# Substitutions in an antibody Fv against a putative quinol monooxygenase

The starting design paired heavy (HC) and light (LC) variable domains against a putative quinol monooxygenase from Robiginitalea. Numbering is sequential along each chain.

Target: MKQLDATARFRIKPGQMEPFKKIAAQMIAAVQEKELGAGCLRYDWFYNEELSECLVREIYRDSAAVLQHMENVGPMLGQLLTISELSLQACGTPSEELKKASEGMAITYYHFEAGA

Starting design: VH: DVQLQESGPSLVKPSQTLSLTCSVTGDSIIIFFWSWIRKFPGNRLEYMGYVHKDGSTLYNPSLKSRISITRDTSKNQYYLDLNSVTTEDTATYYCANLFAAYWGQGTLVTVSA VL: DIVLTQSPATLSVTPGNSVSLSCRASQSISNNLHWYQQKSHESPRLLIKAASQRLSGIPSRFSGSGSGTDFTLSINSVETEDFGMYFCQQFTILPFTFGGGTKLEIK

Predicted structure:
């Protein structure tokens, strides 16, 4: 399966929710402009303010689309990493290029076994 | 595969600007962030900052007024400039990607009168 | 900044024995911790990412554990090629920070 389904979890530092949301809005706009409907099939941001957490549900056509996404939003992700903790879970089989590009990130890949 | 190589002077005088180049070979298209990290005598490591492929930067606040990281994508090179150095800037300087999975060989820079 | 405290500063071991290296964070960093090995005259080498994920090509005698503030790098049956410096690094919050290192040396 070439498609990659990812969930990013951000734990936001105290007092940083509003700055976080401003940067998130910029990331969403960048995806809408360059990726949505092409390589990016889903890009939804969900908040739990009581936990100071944000989940991002992402679906990409293939590993090349993920690499394009990383390039497109990278600067804004860097800004988020000054005010929040990130972990990622991705379902699907990454290409060798994507594995290399994501090496060192807190990302866990899960391969497909079966489904309904 | 990606390989990184630092180059530049090994000796810099106090108050001058330390300028280093990181040259990248191999499949650099998969790497979007290029960082500088330095190791002081006594084994203390410091993350200095990064430049993204599009030219945007983020710097360690302790260095913000003195540091500049730039890149030239046509040459697959990125650069560190550290202004107004003192002997406390003596260190081995490494280039690396954002999360430091790939490191250059390192270059020792001594700041001495 | 997040302070990482590594202990012990030096660990002397006879090859074949097992050791554990500690890294403690000044605040929770979840599992956002890397372990590096640095031998004399070499660059740091990433061994373990995200607290417990061994990189391809790293021998299975290396393992990482922990989350939150307390992290451990374990080396089962230390080999002569394992001697050198070991560093932890947090990548939760920029600027990323490193521990002071543990020197693993032959007893």
């Amino acid at each position: 399966m070439k498609q990659l389904d990812a969930t990013a979890r951000f734990r936001i530092k105290p007092g940083q929710m509003e700055p976080f949301k401003k940067i998130a809005a910029q990331m969403i706009a960048a995806v809408q402009e360059k990726e949505l409907g092409a390589g990016c099939l889903r890009y939804d941001w969900f908040y739990n303010e009581e936990l100071s957490e944000c989940l991002v549900r992402e679906i990409y056509r293939d590993s090349a689309a993920v690499l394009q996404h990383m390039e497109n939003v990278g600067p804004m992700l860097g800004q988020l990493l000054t005010i929040s903790e990130l972990s990622l879970q991705a379902c699907g089989t990454p290409s060798e290029e994507l594995k290399k590009a994501s090496e060192g990130m807190a990302i866990t890949y899960y391969h497909f076994e079966a489904g309904a | 595969d990606v390989q990184l190589q630092e180059s530049g002077p090994s000796l810099v005088k106090p108050s001058q600007t330390l300028s280093l180049t990181c040259s990248v070979t191999g499949d650099s298209i998969i790497i979007f962030f290029w960082s500088w990290i330095r190791k002081f005598p006594g084994n203390r490591l410091e993350y200095m900052g990064y430049v993204h492929k599009d030219g945007s930067t983020l710097y360690n606040p302790s260095l913000k007024s003195r540091i500049s990281i730039t890149r030239d994508t046509s040459k697959n090179q990125y650069y560190l400039d550290l202004n107004s150095v003192t002997t406390e800037d003596t260190a081995t300087y490494y280039c690396a990607n954002l999360f430091a999975a790939y490191w250059g060989q390192g270059t020792l820079v001594t700041v001495s009168a | 900044d997040i302070v990482l405290t590594q202990s012990p500063a030096t660990l002397s071991v006879t090859p074949g024995n097992s050791v554990s290296l500690s890294c403690r964070a000044s605040q929770s960093i979840s599992n956002n911790l890397h372990w590096y090995q640095q031998k004399s005259h070499e660059s740091p080498r990433l061994l373990i990412k995200a607290a417990s994920q061994r990189l391809s090509g790293i021998p299975s005698r290396f393992s990482g554990s922990g989350s939150g503030t307390d992290f451990t790098l374990s080396i089962n049956s230390v080999e002569t090629e394992d001697f050198g410096m070991y560093f932890c690094q947090q990548f939760t919050i920029l600027p990323f920070t490193f521990g002071g290192g543990t020197k693993l040396e032959i007893k």

The HC lay against the target's helices around Glu71 and Lys100, while the LC met the strand carrying Glu85. Both reached the loop around Gly104. All structures and outcomes here are model predictions, and experiments might show otherwise.

## HC phenylalanine 33 to isoleucine

Changing HC phenylalanine 33 to isoleucine seemed to hurt predicted binding. The ring had rested on target Gly74, and the candidate had no reliable pose. Glycine leaves the helix backbone exposed, which may suit a flat ring better than a branched side chain.

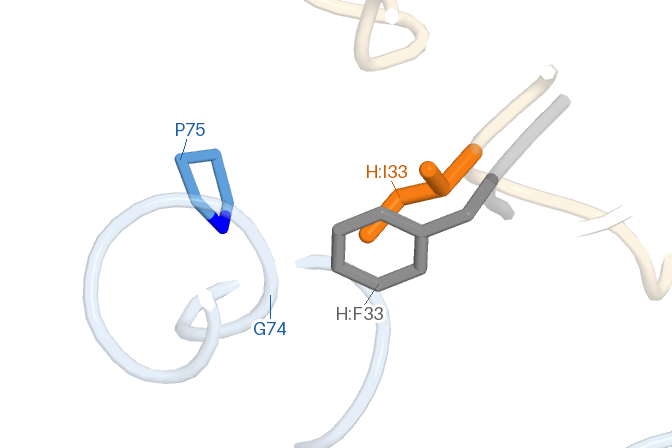
HC phenylalanine 33 to isoleucine beside target Gly74 and Pro75, with the old side chain gray, the new orange and the target blue. Here and below, any dashes link polar atoms that lie close in one sampled model; a bond that most other predictions lack is treated as absent in the text.

## HC phenylalanine 32 to arginine and LC phenylalanine 91 to valine

Introduced together, HC phenylalanine 32 to arginine and LC phenylalanine 91 to valine severely impaired modelled binding. HC Phe32 had packed against target Leu67, Met70 and Glu71, and LC Phe91 against Ala106. No dependable pose emerged, and losing either hydrophobic ring could have been responsible.

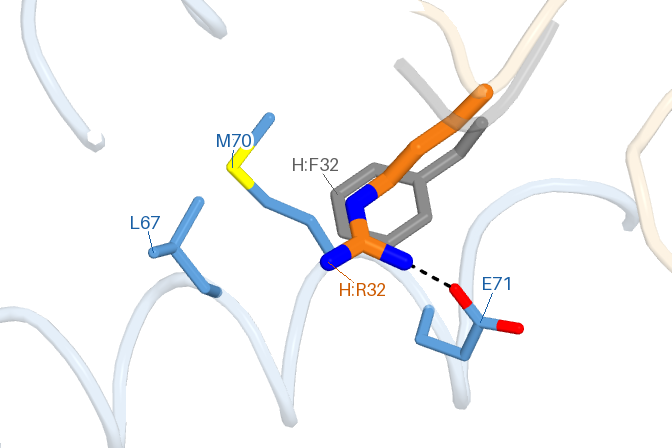
HC phenylalanine 32 to arginine, with target Leu67, Met70 and Glu71.

## LC asparagine 32 to histidine

LC asparagine 32 to histidine showed a large gain in predicted affinity. Histidine kept the hydrogen bond to the target's Leu86 backbone and added packing on Glu85 and Ala106, although LC Ala50 lost contact with Ala106. A ring that was also polar probably suited this site. This became the current lead.

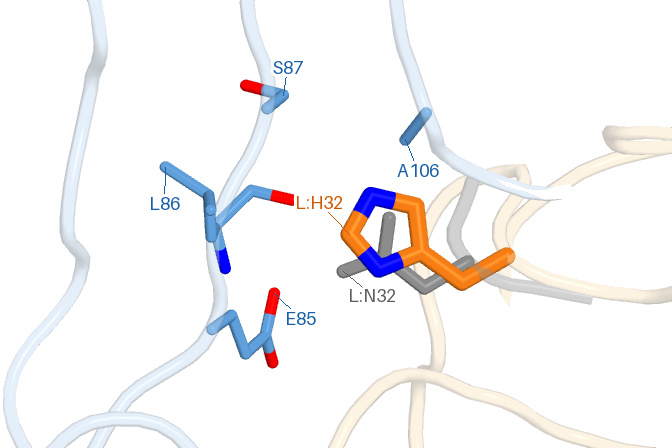
LC asparagine 32 to histidine, with target Glu85, Leu86, Ser87 and Ala106.

## LC leucine 94 to asparagine

Our model estimated that LC leucine 94 to asparagine greatly diminished binding. Leucine had packed on target Leu81 and Thr82 and formed a backbone-to-backbone hydrogen bond with Leu81. The candidate could not be placed confidently, suggesting that this patch needed a nonpolar partner.

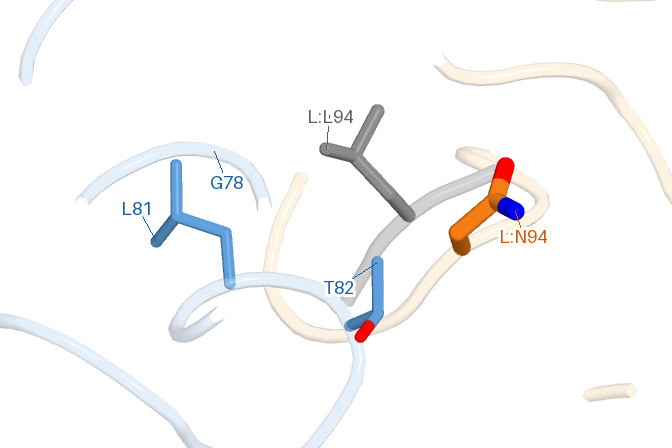
LC leucine 94 to asparagine, with target Gly78, Leu81 and Thr82.

## HC isoleucine 30 to proline

With HC isoleucine 30 to proline, the predicted grip was about as tight as before. Proline retained target Glu97 and Ala101 and exchanged Lys100 for Leu67, while HC Ile29 picked up Lys100 and Ala101, perhaps compensating. The current lead stayed.

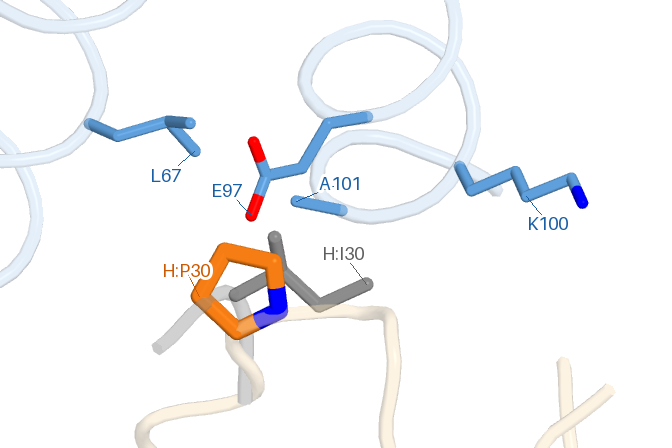
HC isoleucine 30 to proline, with target Leu67, Glu97, Lys100 and Ala101.

## HC tyrosine 102 to tryptophan and LC threonine 92 to arginine

Pairing HC tyrosine 102 to tryptophan with LC threonine 92 to arginine appeared to hurt computed binding. Arginine added a salt bridge to target Glu85. However, tryptophan replaced tyrosine's hydrogen bond to the target's Lys100 backbone with packing alone, and HC Ile30 lost Ala101. Those losses may have outweighed the salt bridge, but neither substitution was tested alone.

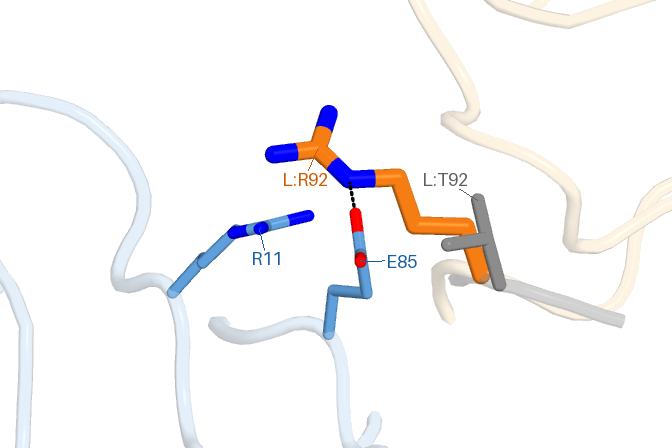
LC threonine 92 to arginine, with target Arg11 and Glu85.

## LC leucine 94 to aspartate

In the current lead, LC leucine 94 to aspartate sharply impaired predicted binding. As with asparagine, no trustworthy pose remained. Since neutral and charged replacements both fared poorly, losing hydrophobic packing on target Leu81 and Thr82 was a likelier cause than charge alone.

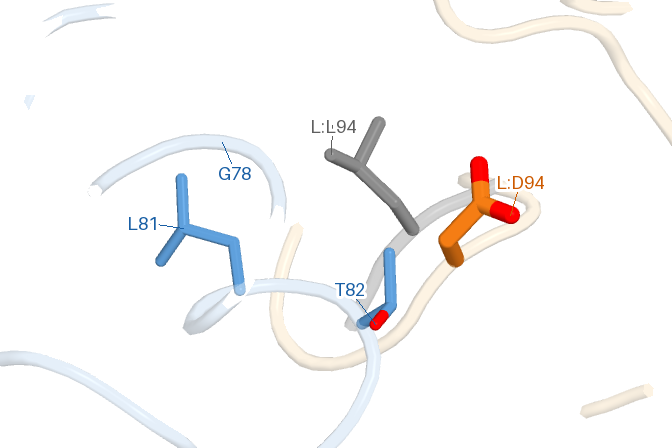
LC leucine 94 to aspartate, with target Gly78, Leu81 and Thr82.

## HC histidine 52 to phenylalanine

HC histidine 52 to phenylalanine brought a gain in computed affinity. The new ring kept target Gly74 and Pro75 and also reached Glu71, plausibly covering this helix face better by being larger and less polar. The candidate became the current lead.

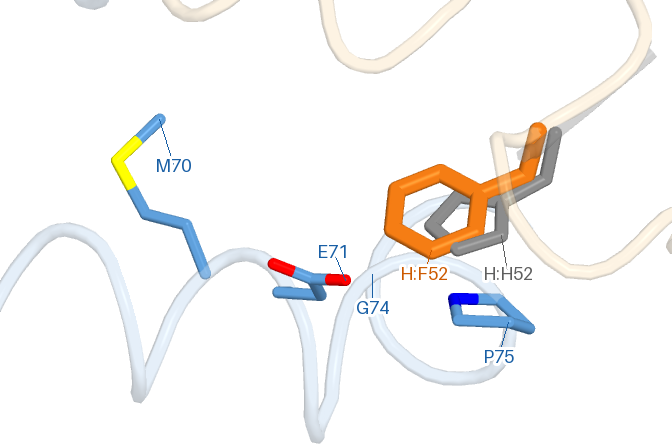
HC histidine 52 to phenylalanine, with target Glu71, Gly74 and Pro75.

## HC serine 56 to lysine and HC phenylalanine 99 to proline

The model estimated that HC serine 56 to lysine with HC phenylalanine 99 to proline greatly reduced binding. Serine had touched target Pro75, and phenylalanine had covered Gly104 and Met105. The pose became uncertain. Either a long charged side chain beside Pro75 or the missing aromatic ring might explain the loss.

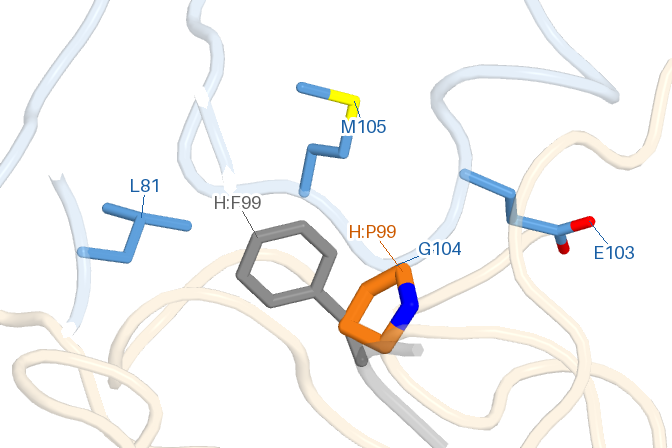
HC phenylalanine 99 to proline, with target Leu81, Glu103, Gly104 and Met105.

## LC histidine 32 to phenylalanine

LC histidine 32 to phenylalanine loosened the predicted grip. Phenylalanine kept target Glu85, Leu86 and Ala106 and added Ser87. Elsewhere, LC Lys49 lost a salt bridge to target Glu103, HC Asp1 gained one to Lys100, and HC Asp27 approached the like-charged Glu97. These mixed shifts gave no clear explanation, though histidine's polarity may have mattered.

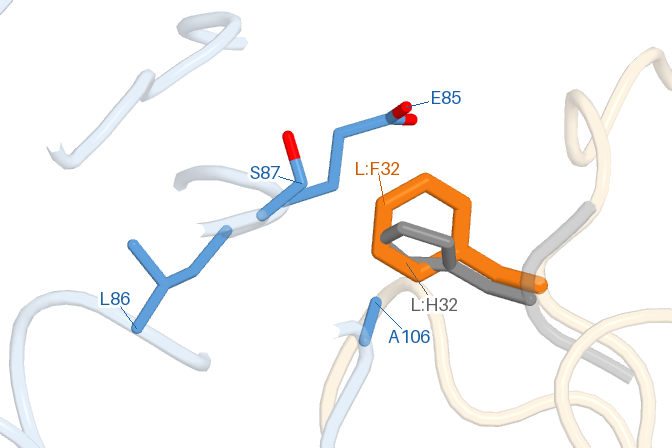
LC histidine 32 to phenylalanine, with target Glu85, Leu86, Ser87 and Ala106.

## HC leucine 58 to asparagine

Changing HC leucine 58 to asparagine seemed to do little to predicted binding. Leucine had packed on target Thr82, which asparagine only grazed, so that contact apparently contributed little. The substitution was not kept.

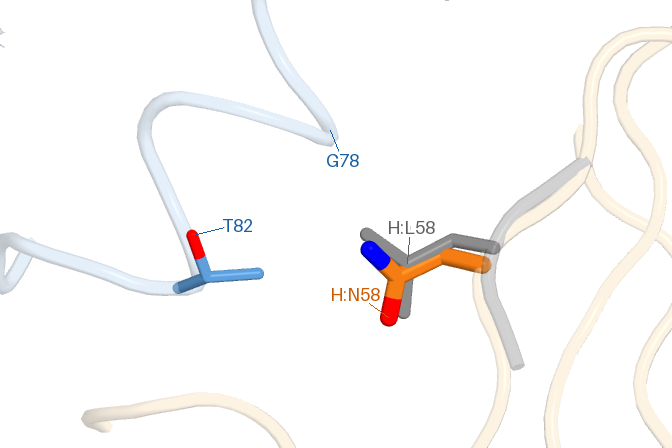
HC leucine 58 to asparagine, with target Gly78 and Thr82.

## HC phenylalanine 99 to glycine

On its own, HC phenylalanine 99 to glycine severely impaired modelled binding. Packing on target Gly104 and Met105 gave way to faint contact with Glu103 and Gly104, and HC Tyr102 lost its hold on Lys100 and Glu103. LC Phe91 reached Met105 and LC His32 reached Ser87, but apparently neither made up for the ring.

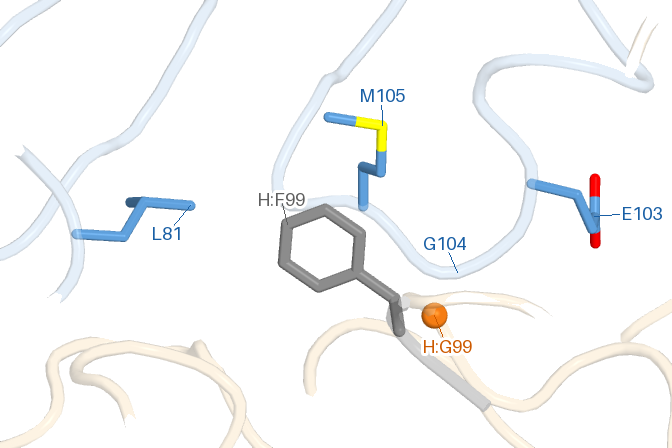
HC phenylalanine 99 to glycine, with target Glu103, Gly104 and Met105.

## HC serine 56 to threonine and LC threonine 92 to serine

Together, HC serine 56 to threonine and LC threonine 92 to serine gave a gain in predicted affinity. HC Thr56 still packed on target Pro75. LC Thr92 had by now only brushed target Leu81, Ser84 and Glu85, whereas serine packed on Glu85 and hydrogen-bonded to it. That bond may have helped, but credit could not be divided. Both entered the current lead.

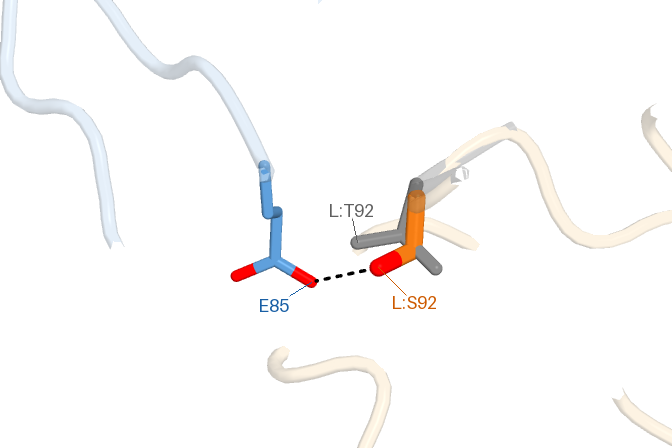
LC threonine 92 to serine, with target Glu85.

## HC leucine 98 to methionine

Our model estimated that HC leucine 98 to methionine left binding essentially unchanged. Both side chains made only glancing contact with target Leu81, so there was probably little to gain or lose. Leucine stayed.

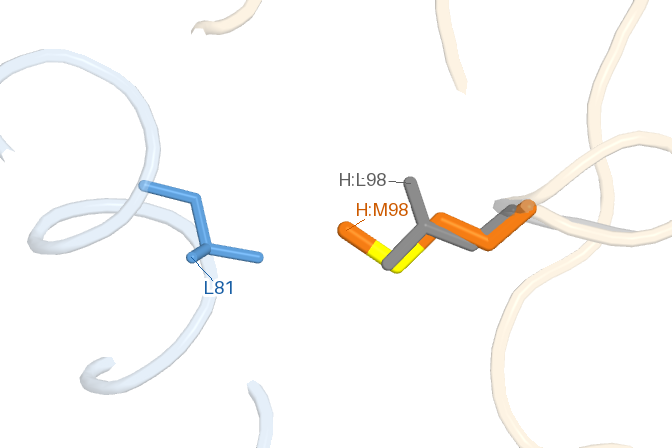
HC leucine 98 to methionine, with target Leu81.

## HC phenylalanine 33 to tryptophan

With HC phenylalanine 33 to tryptophan, the predicted grip was neither clearly tighter nor looser. Tryptophan kept target Gly74 and added Leu77. Alongside the isoleucine result, this suggested that a ring mattered more than extra reach. Phenylalanine was retained.

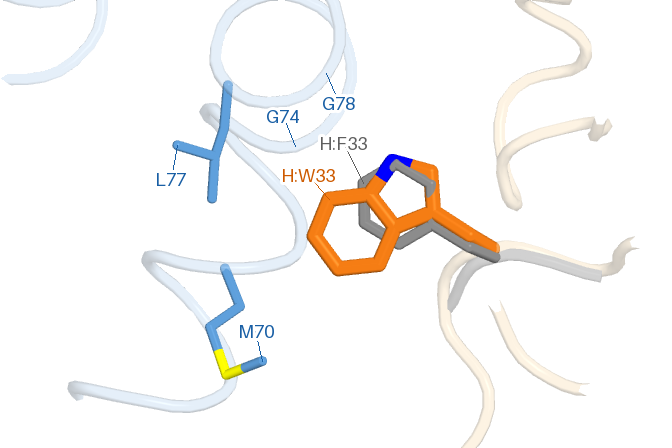
HC phenylalanine 33 to tryptophan, with target Gly74 and Leu77.

## The resulting design

The best design carried LC His32, HC Phe52, HC Thr56 and LC Ser92. It was predicted to bind far better than the start, with a confidently modelled interface.

Final design: VH: DVQLQESGPSLVKPSQTLSLTCSVTGDSIIIFFWSWIRKFPGNRLEYMGYVFKDGTTLYNPSLKSRISITRDTSKNQYYLDLNSVTTEDTATYYCANLFAAYWGQGTLVTVSA VL: DIVLTQSPATLSVTPGNSVSLSCRASQSISNHLHWYQQKSHESPRLLIKAASQRLSGIPSRFSGSGSGTDFTLSINSVETEDFGMYFCQQFSILPFTFGGGTKLEIK

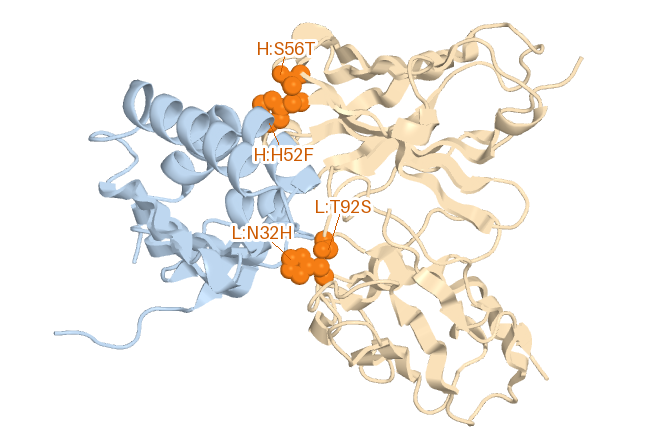
The final complex, with the target pale blue, the binder pale orange and the changed side chains as orange spheres.

## What this target wants from a binder

The predictions favored aromatic rings at HC 33 and 52 against the target's helix around Gly74, phenylalanine at HC 99 over Gly104 and Met105, and hydrophobic leucine at LC 94 against Leu81 and Thr82. Near target Glu85 they favored polar partners: histidine at LC 32 and, alongside HC Thr56, serine at LC 92. Evidence for keeping HC Phe32, HC Tyr102 and LC Phe91 came only from paired substitutions.

HC 30, 58 and 98 tolerated the replacements tried. The predictions argued against asparagine or aspartate at LC 94, phenylalanine at LC 32, and removing the rings at HC 33 or 99.